# Mutating a minibinder against an HPt domain-containing protein

The target is an HPt domain-containing protein from Oxalobacteraceae.

Target sequence: MTASTDPDFRARLAALNAKFAATVPSTMDKIAQALAACNASIEDGQPGAEPLHQLHELLHGVAGSAGTFGYATLGQEARRIEQQVRAVMKQGSGWAPVPAQVERLLAWAARDPGAIEFDTSN

Starting binder: MTRKEYLQAVAEIVLAASERFGGLSREDRDFLRAIRDDEGDDGFSVDTARRLARIVRSRVRRYEANPDAAEQAAAARNISI

In silico complex, binder last:
């Protein structure tokens, strides 16, 4: 009787996760571009609707996919920022902390996207 | 690879493992088949991805709970095991 696990399962999942992890830099570049567009479009403390929607969609995608392939911390932080961006879209306020949050996510992803703990202190 | 392609590949890997080792309910197998076989242009919702992630996590935890204990212990210690 074999164990309840399949060695091929873990190897195949790891290989697939490595393939998907290779797309993370491109996704982060798109997030950085959307943030820059948000900042450039600020009127009365509120980004323009189009760049804000784009930032939301990109964060939504990271939140939905990162946890599946072992970047749970990256995904959780993307989800937190996404929720705040959604609130900004609905309420027209609350943008002020978002750029710093996104910059930390970008720095984290550039350094070590697979790390277990997400450092939000800086 | 796109996010949709990745999630479909994950579903295929889990289904293939379940064919040999079981451990999936009929509901979970049906869910995974729906993901694997989706031919639409739309991506999967966050809720769909989360449900898939819970299934994957459950299988990974089973591996962590039932490692090849002799192999891992020999690699780590090679003393009493």

Every structure and binding outcome described here comes from computation rather than from experiment.

## Step 1: V10E and V14W

Both mutations fall on helix 1 of the binder, where Val10 rests against target Leu16 and Val14 against target Phe9. Predicted affinity decreases, and the starting design remains the parent.

The mutant cannot be placed reliably on the target. A charge beside leucine or a bulky indole beside phenylalanine could each upset the nonpolar fit, and this step does not separate them.

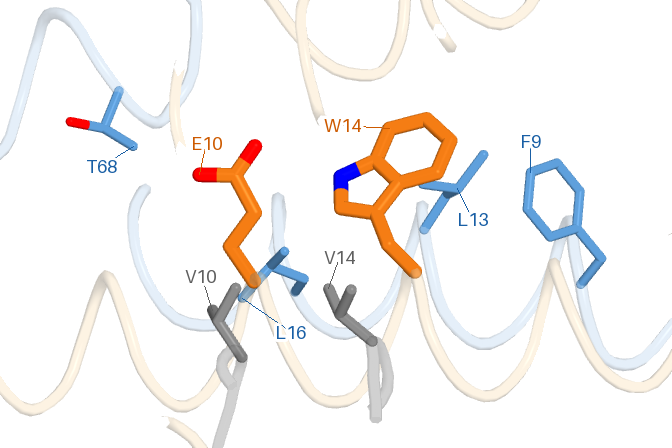
V10E and V14W with target Phe9, Leu13, Leu16 and Thr68; old side chains are gray, new ones orange and target residues blue. In every panel, a dashed line is a polar contact in that particular model; only those that persist from model to model count as bonds in the text.

## Step 2: I13Q and A53Q

Glutamine replaces Ile13 of helix 1, which touches target Phe9, Arg12 and Leu16, and Ala53 of helix 3, which touches target Thr68. The result is a poorer predicted binder and is dropped.

No dependable binding mode emerges. Partly burying a polar amide at either site probably costs hydration without supplying a hydrogen-bond partner.

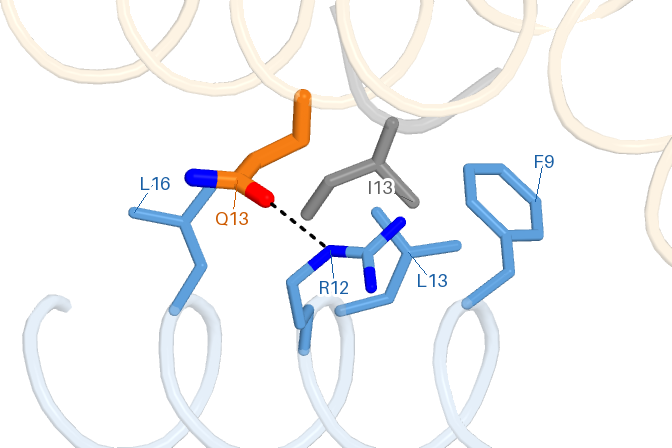
I13Q with target Phe9, Arg12, Leu13 and Leu16.

## Step 3: V56E

Val56, on helix 3, only grazes target Leu13. Changing it to glutamate is disfavored by the calculation, so valine stays.

The mutant's position on the target is uncertain. Even a light contact may lie in surroundings too nonpolar for a carboxylate.

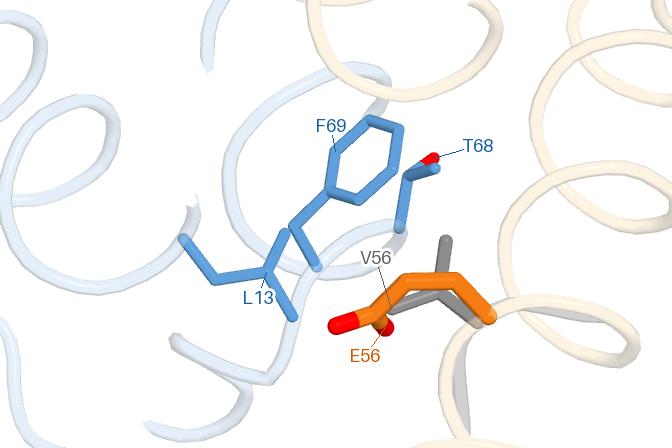
V56E with target Leu13, Thr68 and Phe69.

## Step 4: V10F and L52S

Val10, against target Leu16, becomes phenylalanine, while Leu52 of helix 3, with no lasting target contact, becomes serine. Predicted affinity falls and the parent is retained.

Again the complex is too uncertain to interpret. The ring may crowd the interface, or losing Leu52 may loosen the binder's own fold.

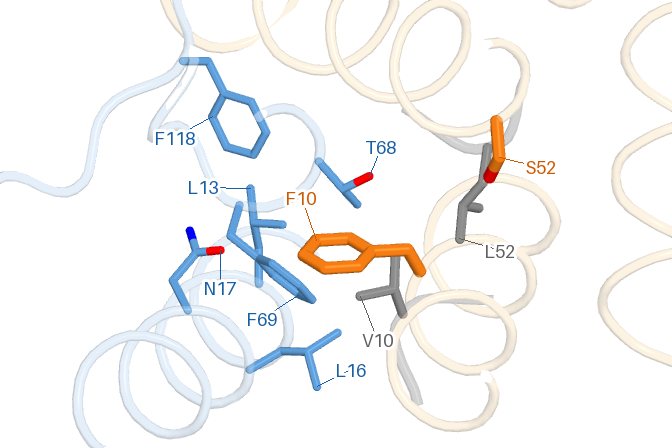
V10F and L52S with target Leu13, Leu16, Asn17, Thr68, Phe69 and Phe118.

## Step 5: V10S and R59F

Serine replaces Val10 beside target Leu16, and phenylalanine replaces Arg59 of helix 3, which lies against target Phe9. Predicted affinity rises, making this the new parent.

The binder shifts on the target. Ser10 just brushes target Leu13 and Leu16, while Phe59 and now binder Phe21 both meet target Phe9. An aromatic partner may suit that ring better than arginine, and a small residue at position 10 may allow the shift, but neither mutation is tested alone.

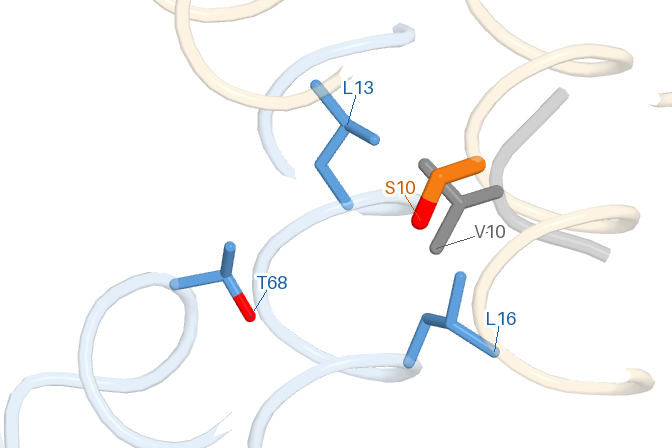
V10S with target Leu13, Leu16 and Thr68.

## Step 6: E64R

Glu64 of helix 3 lies against target Arg10 and forms a salt bridge with it. Reversing its charge is predicted to weaken binding, and the mutation is discarded.

Arg64 holds no consistent target contact, probably because an attractive pair has become two positive charges.

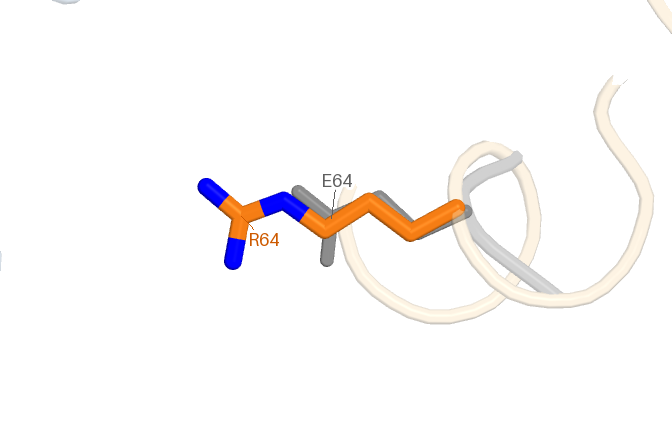
E64R, with the old binder overlaid on the new pose and no target residue close enough to draw.

## Step 7: E64D

The same glutamate, paired with target Arg10, is shortened by one methylene. Predicted affinity is essentially unchanged, and the parent keeps Glu64.

Asp64 preserves the salt bridge, although binder Ala49 loses contact with target Gly64. Together with step 6, this suggests that charge matters more than length here.

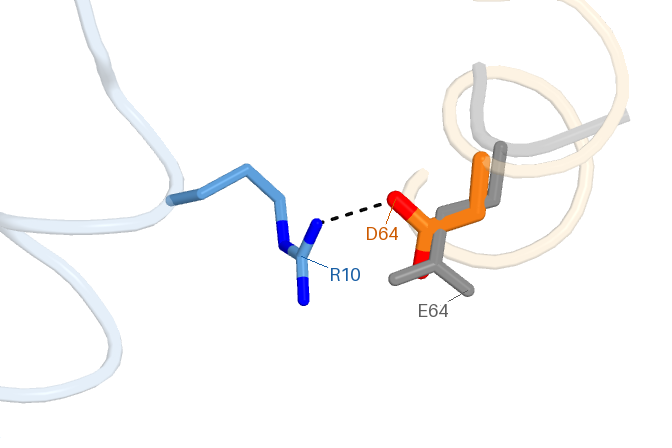
E64D with target Arg10, the old binder overlaid on the new pose.

## Step 8: Y6M and F21M

Two aromatic residues of helix 1 become methionine. In the parent, Tyr6 touches target Leu16, Phe20 and Thr68 and hydrogen-bonds to Asn17 and Thr68; binder Phe21 meets target Phe9. The pair is favored by the calculation and carried forward.

Met6 settles against target Lys19, Phe20 and Phe69, and Met21 stays on target Phe9. Binder Leu7 gains target Thr68 and Phe69, while Glu64 no longer packs against target Arg10. A flexible nonpolar chain may fit among these rings well enough to outweigh the lost hydrogen bonds, though either mutation could be responsible.

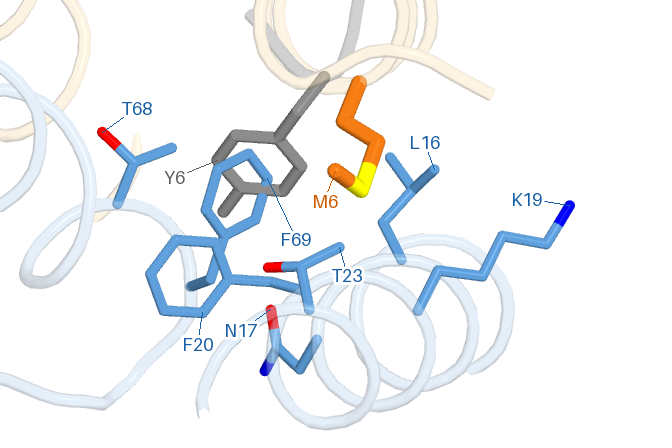
Y6M with target Leu16, Asn17, Lys19, Phe20, Thr23, Thr68 and Phe69.

## Step 9: I13R

Arginine replaces binder Ile13, which now sits among target Phe9, Arg12, Leu13 and Leu16. Predicted affinity falls sharply, so isoleucine is kept.

No trustworthy complex results. A long cation probably fits badly in a largely nonpolar patch bordered by target Arg12. The loss in step 2 is also consistent with a need for a hydrophobic residue here.

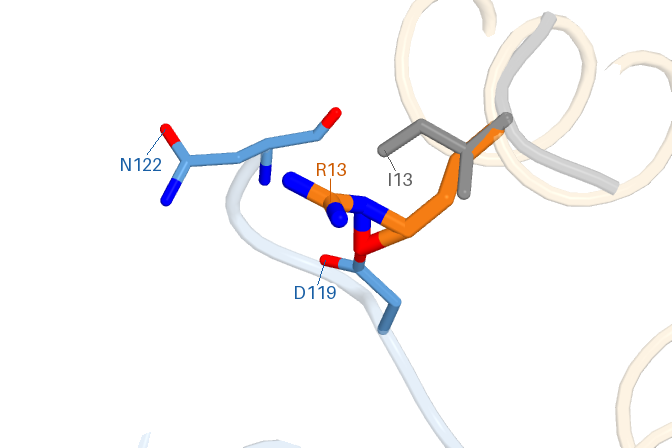
I13R with target Asp119 and Asn122, the old binder overlaid on the new pose.

## Step 10: A34S

Ala34, on helix 2, has no persistent contact with the target. With serine in its place, predicted affinity stays about level and the parent stands.

Ser34 is likewise out of contact, which probably explains the indifference.

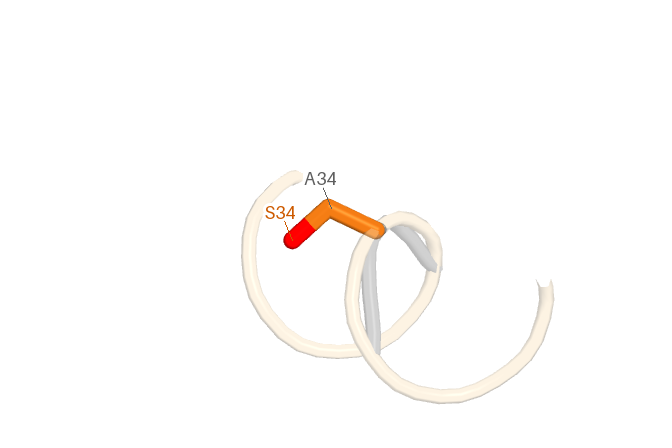
A34S, with the old binder overlaid on the new pose and no target residue near enough to show.

## Step 11: L7I and R20S

On helix 1, isoleucine replaces Leu7, which touches target Thr68 and Phe69, and serine replaces Arg20, which has no stable target partner. This variant is a poorer predicted binder and is set aside.

Ile7 keeps target Phe69 but trades Thr68 for Ser65, and binder Ser20 hydrogen-bonds to target Ser4. Branching nearer the backbone may spoil the fit at position 7, but the contacts do not clearly explain the loss.

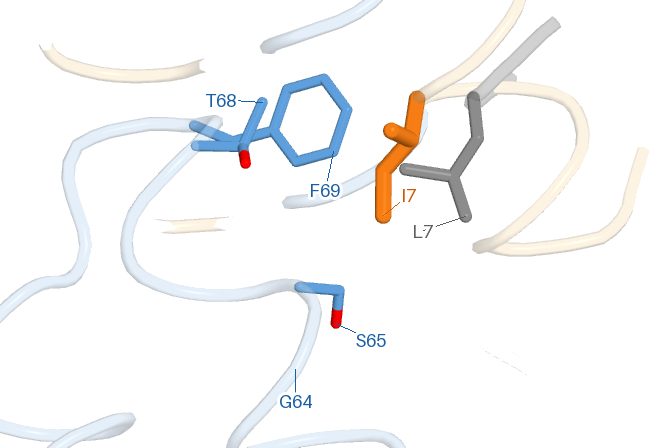
L7I with target Gly64, Ser65, Thr68 and Phe69.

## Step 12: R3M and F59Y

Arg3 of helix 1, against target Ser65, becomes methionine, and Phe59, against target Phe9, becomes tyrosine. The calculation shows no clear preference, so neither is adopted.

Met3 reaches target Thr27, Gly61, Val62 and Ser65, and Tyr59 keeps target Phe9. Binder Met6 gains target Leu16, Ser10 gains target Phe69, and the backbone of binder Phe44 hydrogen-bonds to target His60, while Met21 leaves target Phe9. More contacts need not mean higher predicted affinity.

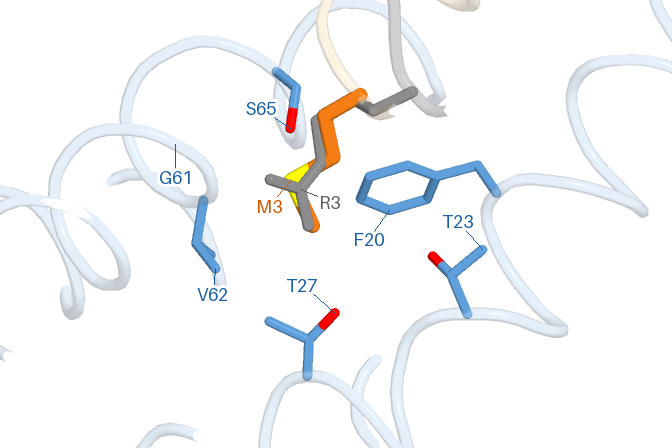
R3M with target Phe20, Thr23, Thr27, Gly61, Val62 and Ser65.

## Step 13: A49R and F59E

Helix 3 takes charges at Ala49, which rests on target Gly64, and Phe59, which rests on target Phe9. Predicted affinity decreases, leaving the parent in place.

Arg49 keeps target Gly64 and hydrogen-bonds to His60, but Glu59 hardly reaches target Phe9. Binder Met6 gains target Leu16, while binder Met1, Arg3 and Met21 lose target Leu16, Ser65 and Phe9, respectively. Stripping nonpolar cover from Phe9 is a plausible cause, though Arg49 may contribute.

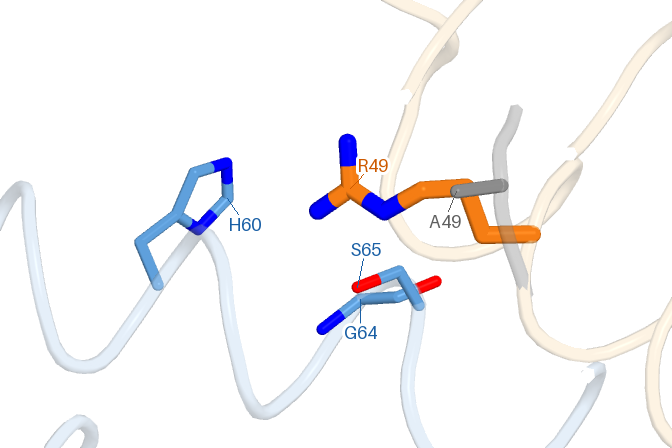
A49R with target His60, Gly64 and Ser65.

## Step 14: R3H

Arg3, still against target Ser65, becomes histidine. The mutation is predicted to strengthen binding and joins the parent.

His3 touches target Phe20 and Ser65 and hydrogen-bonds to Thr23 and Ser65. The backbone of binder Phe44 also bonds to target His60, but that appears in step 12 without a net gain. The likelier advantage is a compact ring offering both packing and polar bonds, a combination neither arginine nor methionine shows here.

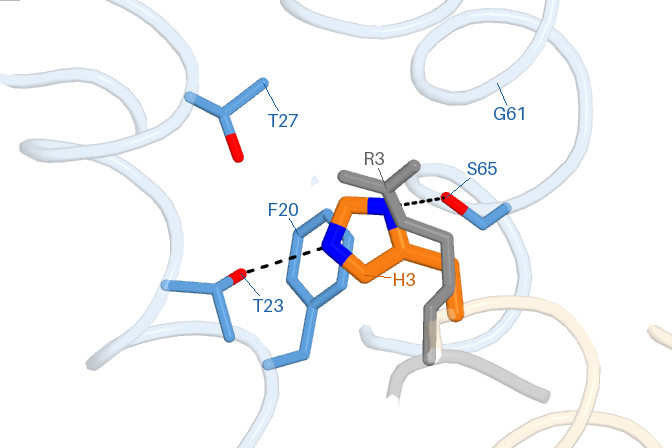
R3H with target Phe20, Thr23, Thr27, Gly61 and Ser65.

## Step 15: V46L

Leucine replaces Val46 of helix 3, which contacts target Ala63 and Arg79. Predicted affinity increases, and the mutant becomes the parent.

Leu46 keeps both partners and adds target His60, so its longer reach probably fills the site better. Elsewhere, Ser10 gains target Phe69 and Val56 gains target Thr68, while Met21 loses target Phe9.

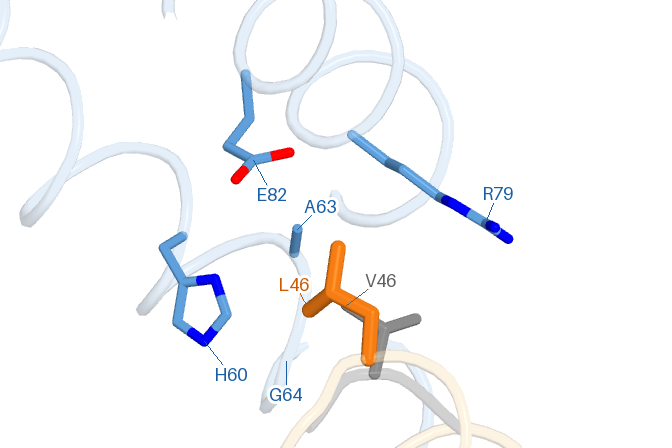
V46L with target His60, Ala63, Gly64, Arg79 and Glu82.

## Step 16: G43L and R50D

Gly43, in a binder loop with no regular target contact, becomes leucine. Arg50 of helix 3, close to the likewise positive target Arg79, becomes aspartate. The double mutant is a better predicted binder and is kept.

Leu43 leans on target His60, and Asp50 forms a salt bridge with target Arg79. Binder Val60 also gains target Leu13. Turning repulsion into attraction and adding packing may both help, though their shares are unresolved.

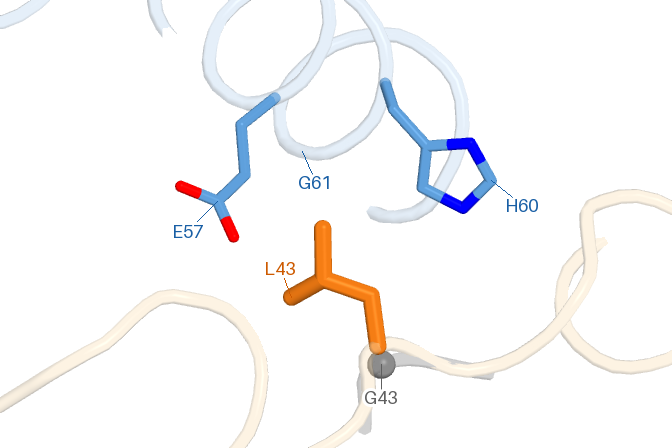
G43L with target Glu57, His60 and Gly61.

## The resulting design

The best design carries R3H, Y6M, V10S, F21M, G43L, V46L, R50D and R59F. It is a far better predicted binder than the start, with a confidently modelled interface.

Final binder: MTHKEMLQASAEIVLAASERMGGLSREDRDFLRAIRDDEGDDLFSLDTADRLARIVRSFVRRYEANPDAAEQAAAARNISI

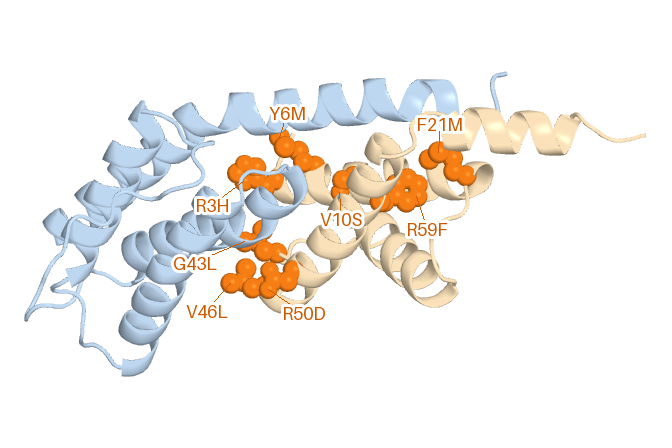
The final complex, with the target pale blue, the binder pale orange and side chains that differ from the start as orange spheres.

## What this target wants from a binder

The predictions favor nonpolar cover over target Phe9, Leu13, Leu16, Phe20 and Phe69. Binder Ile13 is the clearest requirement. Paired mutations give less direct support for flexible Met6, Leu7, a small residue at position 10 and an aromatic ring at 59.

Around that surface, the calculation prefers histidine at binder position 3, hydrogen-bonding to target Thr23, and leucine at 46, reaching target His60. Leucine at binder position 43 and an acid at 50, facing target Arg79, are favored together. At binder position 64 either acid fares better than arginine, although its salt bridge is absent from the final model.

The predictions argue against arginine at binder position 13 and glutamate at 56 and, less certainly, against an acid at 59 or bulk or charge at 10. Charges are best kept off the nonpolar surface and placed beside an opposite charge on the target.